# A minibinder for a serine/threonine kinase

Our target is a non-specific serine/threonine protein kinase from Bilateria, possibly only part of the full protein: MLELIEVNGTPGSQLSTPRSGKSPSPSPTSPGSLRKQRSSQHSGSSTSLASTKVCSSMDENDGPGEEVLEEGFQVPASIAERYKVGRTIGDGNFAIVKECIERSTGREYALKIIKKSKCRGKEHMIQNEVSILRRVKHPNIVLLIEEMDMPTELYLVMELVKGGDLFDAITSTNKYTERDASGMLYNLASAIKYLHSLNIVHRDIKPENLLVYEHQDGSKSLKLGDFGLATIVDGPLYTVCGTPTYVAPEIIAETGYGLKVDIWAAGVITYILLCGFPPFRGSGEDQEVLFDQILMGQVDFPSPYWDNVSDSAKELITMMLQVDVDQRFSALQVLEHPWVN

We start from this 92-residue minibinder: MSLKEYLKELYEELKEKFDDVSLEEKEKSLDLYLKTKDGREFLFRYYFSEFPPVIYIYNYDDPEKGYNIYKNVDGNLVILDYDGNKVKLRLN

In silico complex, binder last:
């Protein structure tokens, strides 16, 4: 049981005695403090809007009071005439996500219900996400089907992806081979290439935002979701945001960043898919150790975990995890690499 | 076995061998506190929604020298230091 941890000097034990102390809503640090970020919760960003696994966004403190309580909430008749609304599959501060069925076709969708009264001070974030969702249509991106803007709520009908997120798939499926990882990276890089062709940066690419879609023939592909941090790139960006494990060094350095922060995150995901742990590690509470490692950008492929992984995979990961943005691969270069192609 | 289950089982074993052991389920994490007989203090923290799943082992005596427990692709649990070196943690 405790083969990793030895107690009371049991033979074969090694005791290490080291010495020396979250969110979703990254904010610019105060002047002169680039390396400090509170160890906070894990990524609190919402999961996909269309996922059967949906979590609330970063402002979870107010809880789901009135929407969780059985208050007899009913969708407007104009919506109920078109959609049979089902069970709640997600809940958050601003929104509830329900399954629904389009009555005319019998097709299943996700219905996200955003209460406008709960969005004070955050209206621009919701409007920005919807604005981007209207513009994007790609097989590897969760599709917005329609929006219905009502006086007190905003209704978003979204693609329902029942396979769960990549986080669930990895934790419930025993292992992913190099071919599986290559296929997943192909899907992700295809989505990233599409977004970048529109000057859209996602800024929160992580396994929780990658949904697993199962096709009728049993094959699987990824769909990228959760555009809550996405934006149009018109010059360098400086907002510190994203999830610490996946964040690119130029975000931390606050030197200006652009589209290629998404490639860095994809590189981290690819690394994890092949060995089960991230390339950069820290204490989880204080991000200083993690951020120092990211800023250095030294990627190691430790034995024995990487001994049977191809040099082609290691080369691609190295090029996706270049600290120098000019040397870091674009999405097109990832797609053209022999490991993916 | 999930890392959450592993941490719970670790608690059951440690509480029989150490006087200062506690387990607390918080809103976003499961925390195991340990003070060893030689006075070293550790926090083992499992965040419920972090991927890849990880148990952070924070060393109060030397915060720069902590550890992480992961499940590798073969399903085996491993302890790594921050530099990625495989270690075996020994408690007295």
């Amino acid at each position: 049981m405790l083969e990793l941890i030895e107690v009371n000097g049991t033979p074969g034990s090694q005791l290490s005695t080291p010495r020396s102390g979250k969110s979703p809503s990254p904010s610019p640090t105060s002047p002169g403090s680039l390396r400090k970020q509170r160890s906070s919760q894990h990524s609190g960003s919402s999961t996909s809007l269309a996922s059967t696994k949906v979590c609330s966004s970063m402002d979870e403190n107010d809880g789901p009071g009135e929407e969780v309580l059985e208050e007899g909430f009913q969708v407007p008749a104009s919506i109920a005439e078109r959609y049979k609304v089902g069970r709640t599959i997600g809940d958050g501060n601003f929104a509830i996500v329900k399954e629904c069925i389009e009555r005319s076709t019998g097709r299943e969708y996700a219905l996200k219900i955003i209460k406008k009264s709960k969005c004070r001070g955050k209206e621009h974030m919701i409007q920005n996400e919807v604005s981007i969702l209207r513009r994007v249509k790609h097989p590897n991106i969760v599709l917005l089907i329609e929006e219905m803007d009502m006086p007190t709520e905003l209704y978003l009908v979204m693609e329902l992806v029942k396979g769960g997120d990549l986080f669930d798939a990895i934790t419930s499926t025993n292992k992913y081979t190099e071919r599986d990882a290559s296929g997943m990276l192909y899907n992700l890089a295809s989505a990233i290439k599409y977004l970048h062709s529109l000057n859209i940066v996602h800024r929160d690419i992580k396994p929780e935002n990658l949904l697993v879609y199962e096709h009728q023939d049993g094959s699987k592909s990824l769909k990228l979701g959760d555009f809550g941090l996405a934006t149009i790139v018109d010059g360098p960006l400086y907002t510190v945001c994203g999830t610490p494990t996946y964040v690119a060094p130029e975000i931390i350095a606050e030197t200006g960043y652009g589209l290629k922060v998404d490639i860095w995150a994809a590189g981290v995901i690819t690394y994890i898919l092949l060995c089960g742990f991230p390339p950069f590690r820290g204490s989880g509470e204080d991000q200083e150790v993690l951020f120092d490692q990211i800023l250095m950008g030294q990627v190691d492929f430790p034995s024995p975990y990487w001994d049977n992984v191809s040099d082609s995979a290691k080369e691609l990961i190295t090029m996706m995890l270049q600290v120098d943005v000019d040397q870091r691969f674009s999405a097109l270069q990832v797609l053209e690499h022999p490991w993916v192609n | 076995m999930s890392l959450k289950e592993y941490l719970k089982e670790l608690y059951e074993e440690l509480k029989e061998k150490f006087d200062d052991v506690s387990l607390e389920e918080k809103e976003k994490s499961l925390d195991l506190y340990l003070k060893t007989k030689d006075g070293r203090e550790f926090l083992f923290r499992y965040y419920f929604s972090e991927f890849p799943p990880v148990i952070y082992i924070y060393n109060y005596d030397d915060p720069e020298k902590g550890y992480n427990i992961y499940k590798n692709v073969d399903g085996n649990l491993v302890i790594l230091d921050y530099d990625g070196n495989k270690v075996k943690l020994r408690l007295n």

The site spans the target's N-terminal stretch, a helical surface around Phe167 and Ile272, and the loop from Arg281 to Glu285. Every structure here is computed, and every verdict on binding is a prediction drawn from the modeled interface. Mutations are always in the binder, and we compare each candidate with the parent, the best design so far.

## The N-terminal stretch and the Gly282 loop

We begin with K37Y, F44W and E64L. Lys37 grazes the target's Asn8, Phe44 grazes its Ile5, and Glu64 has no regular partner. Given these mutations, the binder will likely bind far worse. No reliable complex emerges, and those faint contacts don't tell us which change is responsible.

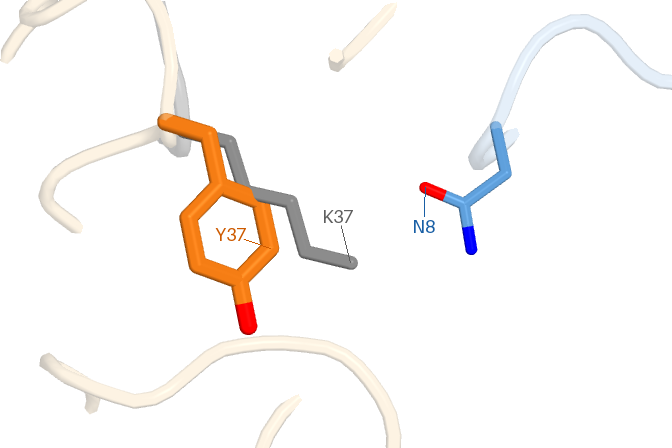
K37Y near target Asn8, overlaid on the parent's pose, with the old side chain gray, the new one orange and target residues blue. Each close-up shows one of several predicted models, with close polar atoms joined by dashes; the text goes by what most predictions agree on, which may be fewer bonds.

Next is Y56E, on a strand where the tyrosine lies against target Gly282, Ser283 and Gly284. If it is made, binding is likely to be much poorer. The binder has no dependable placement. Glycines expose backbone that a flat ring can cover, and glutamate probably loses that fit while bringing negative charge near the target's Glu285.

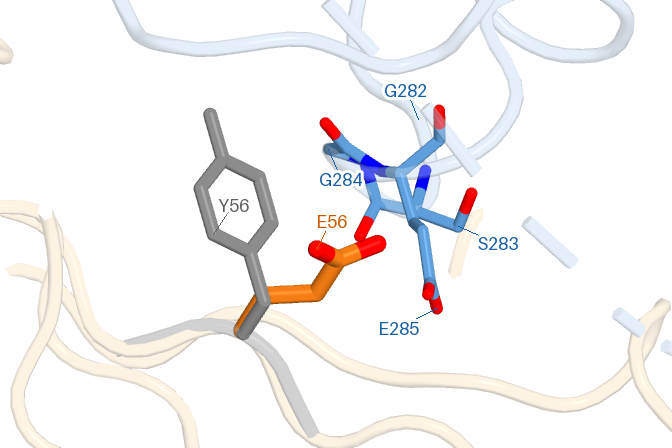
Y56E overlaid on the parent's pose, beside target Gly282 through Glu285.

Now consider V73P with Y82T. Val73 forms a backbone hydrogen bond with target Cys275. Tyr82 rests on target Gly282, Ser283 and Val289, its backbone bonding to Arg281 and Gln293. After these mutations, predicted affinity is far lower. The complex is uncertain, and either could be responsible: proline has no amide hydrogen to donate, and threonine covers less surface than tyrosine.

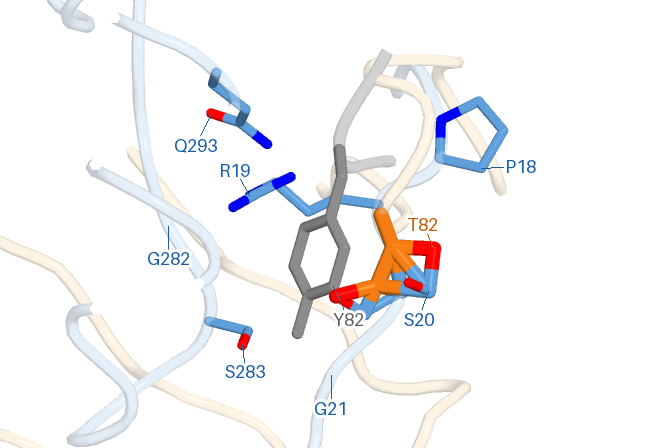
Y82T with target residues including Gly282, Ser283 and Gln293.

## The Phe167 surface

F51M changes a loop residue that contacts target Phe167, Ile170, Thr171 and Pro207, with a backbone hydrogen bond to Tyr246. The predicted effect on binding is favorable, and this becomes the parent. The binder shifts: Met51 keeps Phe167, Pro207 and Tyr246, trades Ile170 and Thr171 for Asp165 and Glu208, and adds a backbone hydrogen bond to Glu208. Binder Leu91 also reaches target Val7. A flexible hydrophobic chain may let the loop settle where a rigid ring cannot.

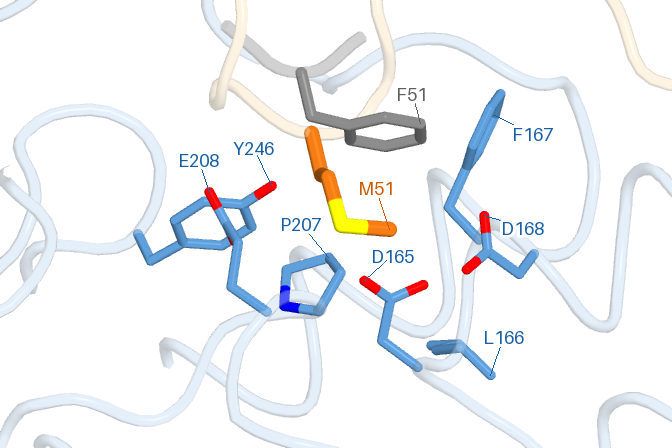
F51M among target Asp165, Phe167, Pro207, Glu208 and Tyr246.

## The contacting strands and their surroundings

Take E9F with I79Q. Helical Glu9 brushes the target's Met1, and Ile79 sits against its Leu4. Predicted binding, given this pair, drops sharply. There is no trustworthy structure to explain why, and we cannot separate the mutations.

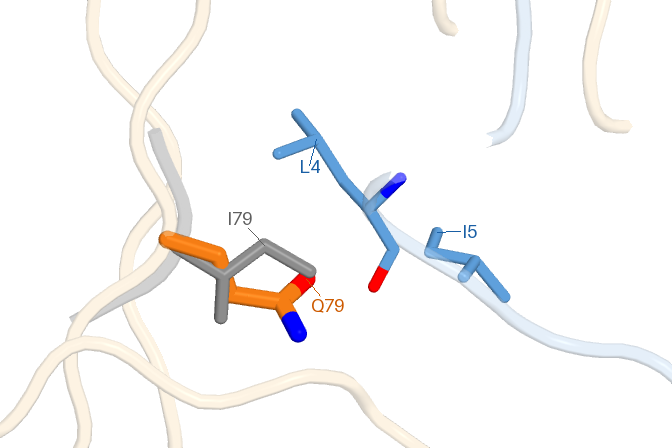
I79Q overlaid on the parent's pose, near target Leu4 and Ile5.

Another candidate combines E9F, K28N and Y60L. Beyond Glu9's light touch on target Met1, these positions make no consistent contact. In summary, the predicted direction is steeply downward. The model cannot settle on a complex, and the parent's contacts offer no explanation.

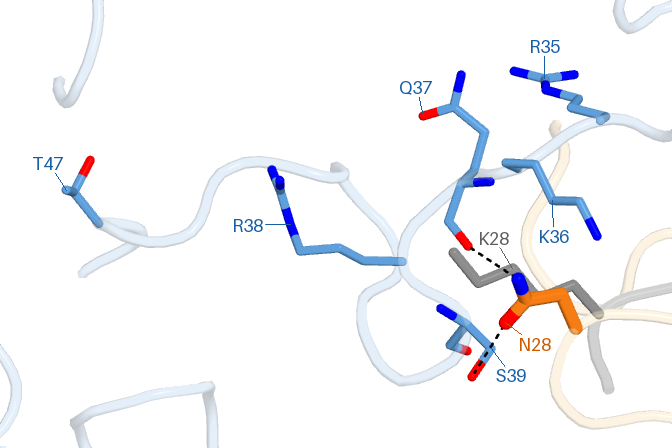
K28N with target Arg35 through Ser39 and Thr47.

Then come P52A, D81T and R90Q. Pro52 nestles against target Phe167 and Ile272, Asp81 skims Arg281, and Arg90 forms a salt bridge with Glu6. With these, the binder will likely bind much worse. Its position is unresolved. A looser loop or a lost charge pair could contribute, though neither is tested alone.

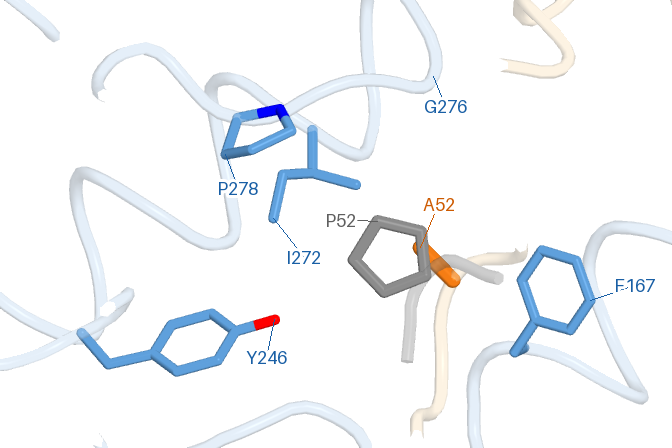
P52A overlaid on the parent's pose, near target Phe167, Tyr246 and Ile272.

K28L alters a loop lysine with no lasting target contact. If it is made, binding is likely to be far poorer. No convincing complex forms, a result the contacts leave unexplained.

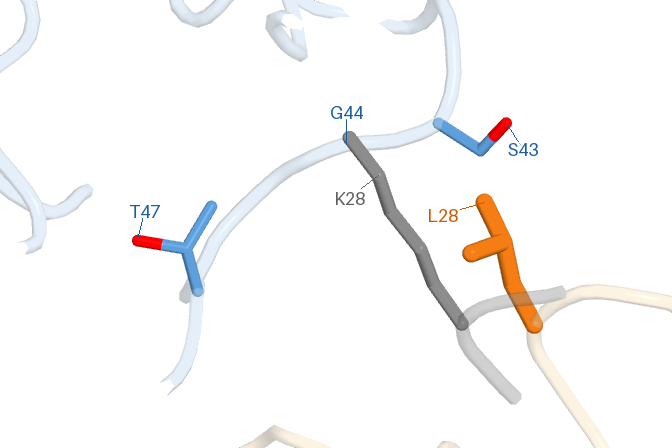
K28L with target Ser43, Gly44 and Thr47.

We turn to R45M, N72A and L77K. Arg45 pairs with target Glu285, Asn72 lightly meets Cys275, Gly276 and Tyr305, and Leu77 leans on Leu4. After these mutations, predicted affinity is much lower. Without a reliable structure, we can suspect both the missing salt bridge and the charge introduced at a hydrophobic contact.

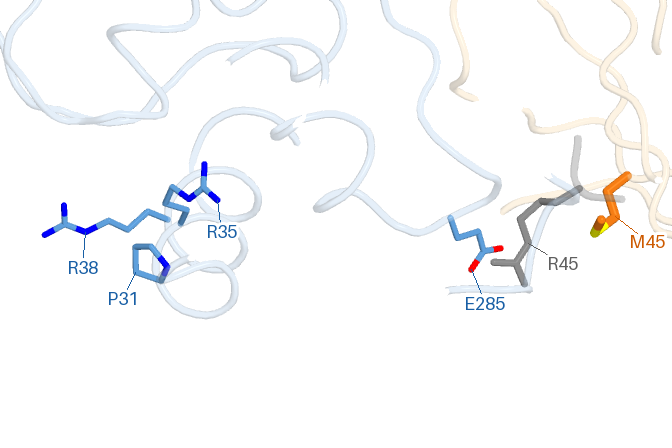
R45M with target Pro31, Arg35, Arg38 and Glu285.

R45Y changes only that arginine, the partner of target Glu285. The computed call on binding is strongly unfavorable. Placement is again uncertain. Neither tyrosine nor methionine supplies a positive charge, which suggests the salt bridge matters.

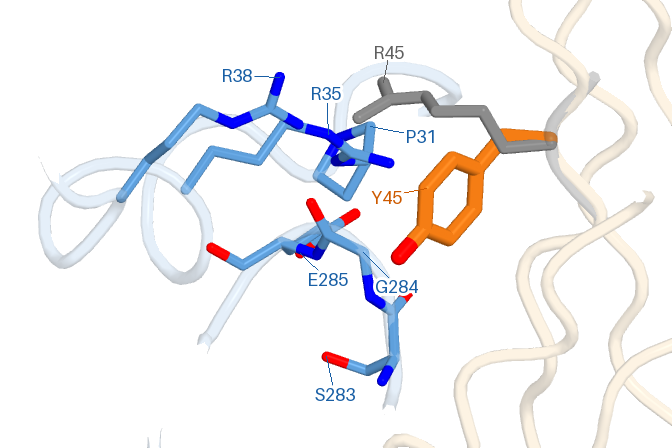
R45Y overlaid on the parent's pose, near target Ser283, Gly284 and Glu285.

Now we pair E9F with K28N, where Glu9 only grazes target Met1 and Lys28 has no stable partner. Predicted binding rises, and we carry both forward. The binder shifts, yet neither new residue holds a steady contact, so the gain has no evident interface explanation. This same pair fared badly when Y60L accompanied it.

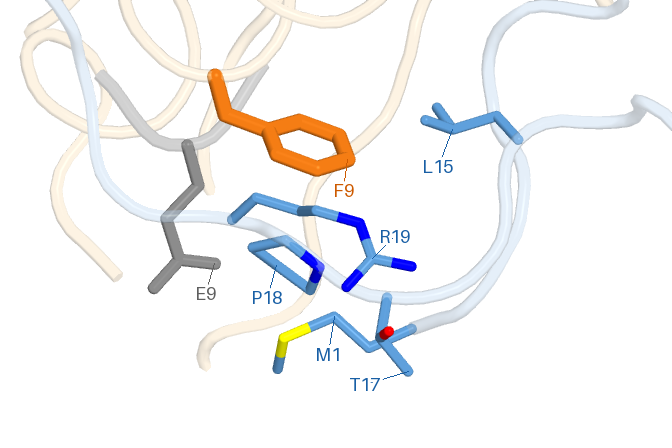
E9F with target Met1, Leu15, Thr17, Pro18 and Arg19.

To this parent we add L43G, Y60L and I79Q. Leu43 has no regular target contact, Tyr60 brushes target Ser30 and Pro31, and Ile79 contacts Leu4 and Ile5. Here the predicted direction of binding is upward, giving a new parent.

Gln79 stays against target Leu4 and hydrogen bonds to its backbone, Leu60 grazes Arg38, and Gly43 has no steady partner. As the binder shifts, Tyr58 bonds to the backbone of target Ser283, while Val73 gains Tyr176 and loses its hydrogen bond to Cys275. Glutamine's amide suits exposed backbone, but we cannot credit it alone. Both I79Q and Y60L appeared in poor candidates earlier, so context seems to matter.

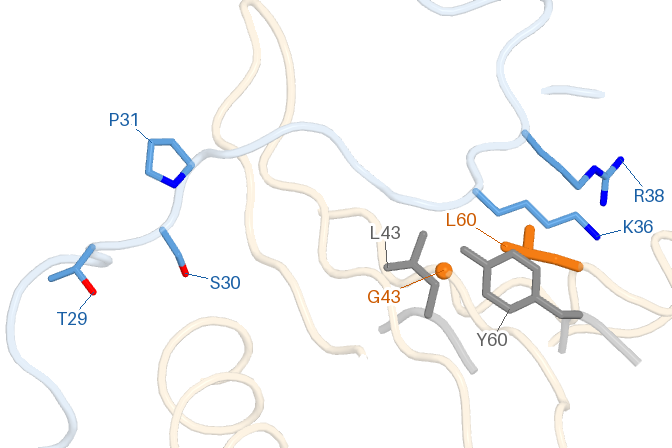
Y60L and L43G with target Ser30, Pro31, Lys36 and Arg38.

D20E lengthens an acidic loop residue that has no consistent target partner. With it, the binder will likely bind about as well, and we keep the parent. Despite a shift in the complex, Glu20 also stays unengaged, which probably explains the indifference.

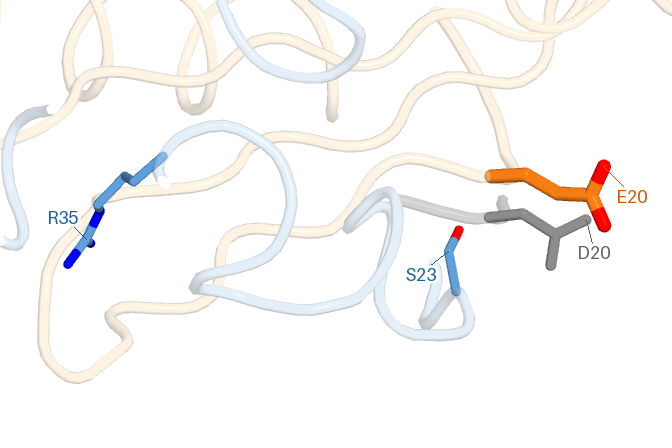
D20E with target Ser23 and Arg35.

## The strand pairing at Glu6 and the Gly282 loop

Next are S22E, K88Q and R90M. Ser22 has no steady contact, Lys88 and Arg90 both form salt bridges with target Glu6, and Lys88 also touches Glu3. If these are made, binding is likely to be comparable, so the parent stays. Gln88 hydrogen bonds to Glu6 and the backbone of Glu3, Met90 lies against Glu6, and Glu22 remains free. The binder shifts, and its Tyr47 meets target His42. These contacts may compensate for the lost salt bridges.

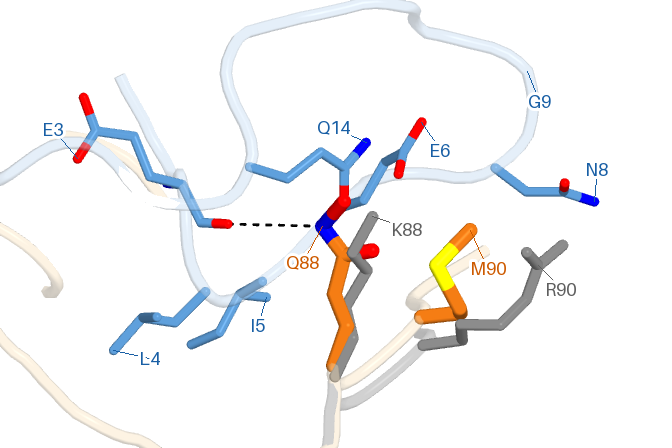
K88Q and R90M beside target Glu3 through Glu6.

Consider M1F with Y56F. Binder Met1 now touches target Pro18, and Tyr56 covers Gly282 through Gly284. After these mutations, predicted affinity is far lower. Phe1 merely brushes the target's Met1, and Phe56 loses Gly282. In the shifted complex, binder Tyr58 gains Glu285, but Met51 and Tyr82 lose their backbone hydrogen bonds to target Glu208 and Arg281, respectively. Tyrosine's hydroxyl may help seat the binder, although M1F could equally be responsible.

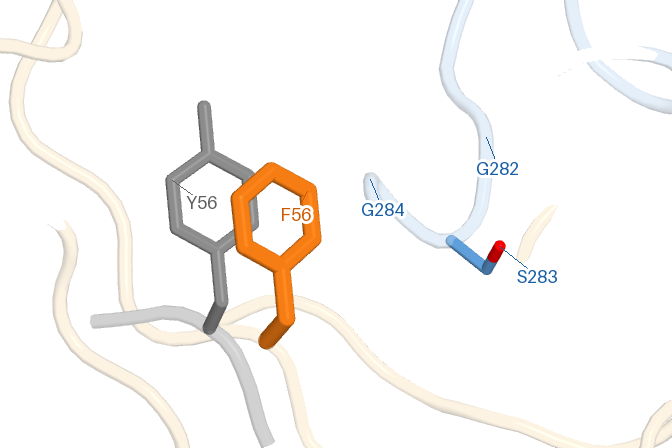
Y56F against target Gly282, Ser283 and Gly284.

L91R replaces a leucine that rests on target Ile5 and forms backbone hydrogen bonds with Glu6 and Asn8. The computed verdict on binding is strongly unfavorable. The binder adopts a different arrangement, with Arg91 holding no steady contact. A charged side chain probably fits poorly against isoleucine and disrupts the strand pairing.

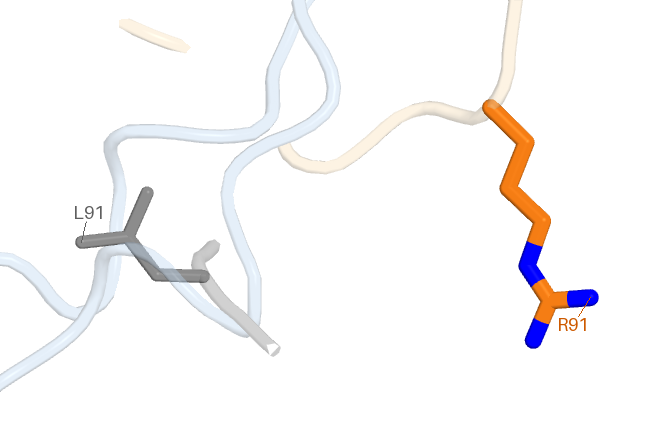
L91R, with the parent overlaid on the new pose and no target residue close enough to draw.

N68F replaces an asparagine that hydrogen bonds to the backbone of target Gly282. Predicted binding, given this mutation, drops steeply. No credible complex results. Phenylalanine cannot make that bond, and its bulk may crowd the loop.

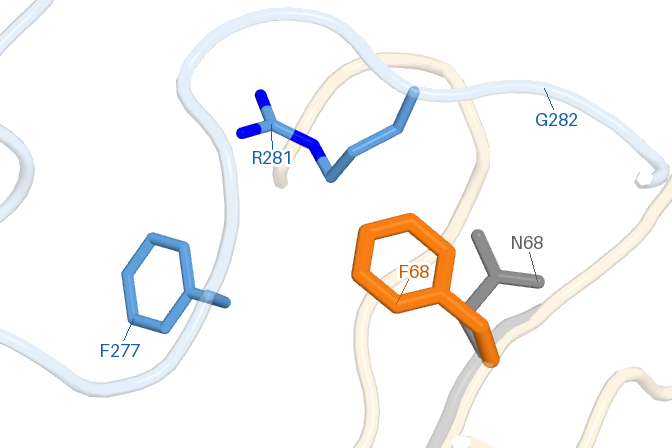
N68F overlaid on the parent's pose, near target Phe277, Arg281 and Gly282.

## The whole interface

Our best design carries E9F, K28N, L43G, F51M, Y60L and I79Q. It is predicted to bind far better than the start, with a confidently modeled interface in which Phe9 now contacts target Pro18.

Its sequence is: MSLKEYLKFLYEELKEKFDDVSLEEKENSLDLYLKTKDGREFGFRYYFSEMPPVIYIYNLDDPEKGYNIYKNVDGNLVQLDYDGNKVKLRLN

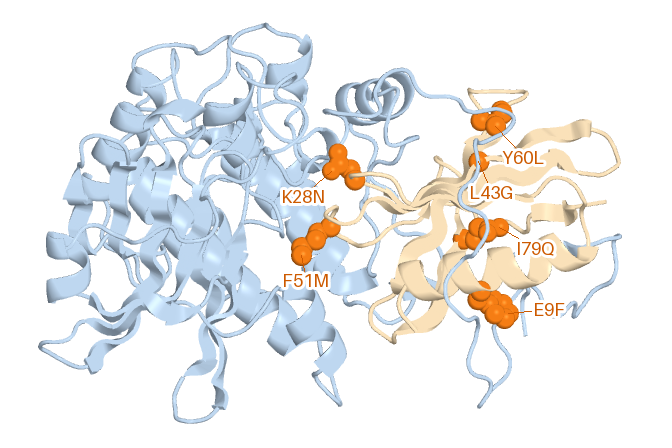
The final complex, with the target pale blue, the binder pale orange and side chains that differ from the start as orange spheres.

So what do the predictions favor? Along the target's Leu4 to Asn8, they favor backbone pairing through binder Leu89 and Leu91, with a hydrophobic side chain at 91. Gln79 fits beside target Leu4 in the right combination, and target Glu6 accepts neutral partners as well as basic ones. At the Phe167 surface, they favor flexible, hydrophobic Met51, alongside the retained Pro52.

Around the target's Gly282 loop, the favored design keeps tyrosines at 56, 58 and 82, a small hydrogen-bonding side chain at 68, and Arg45 opposite Glu285. The predictions argue against an acid at 56, a bulky nonpolar ring at 68, arginine at 91 and loss of the charge at 45. They also counsel care away from the contacts, where even leucine at 28 is enough to lose the modeled complex.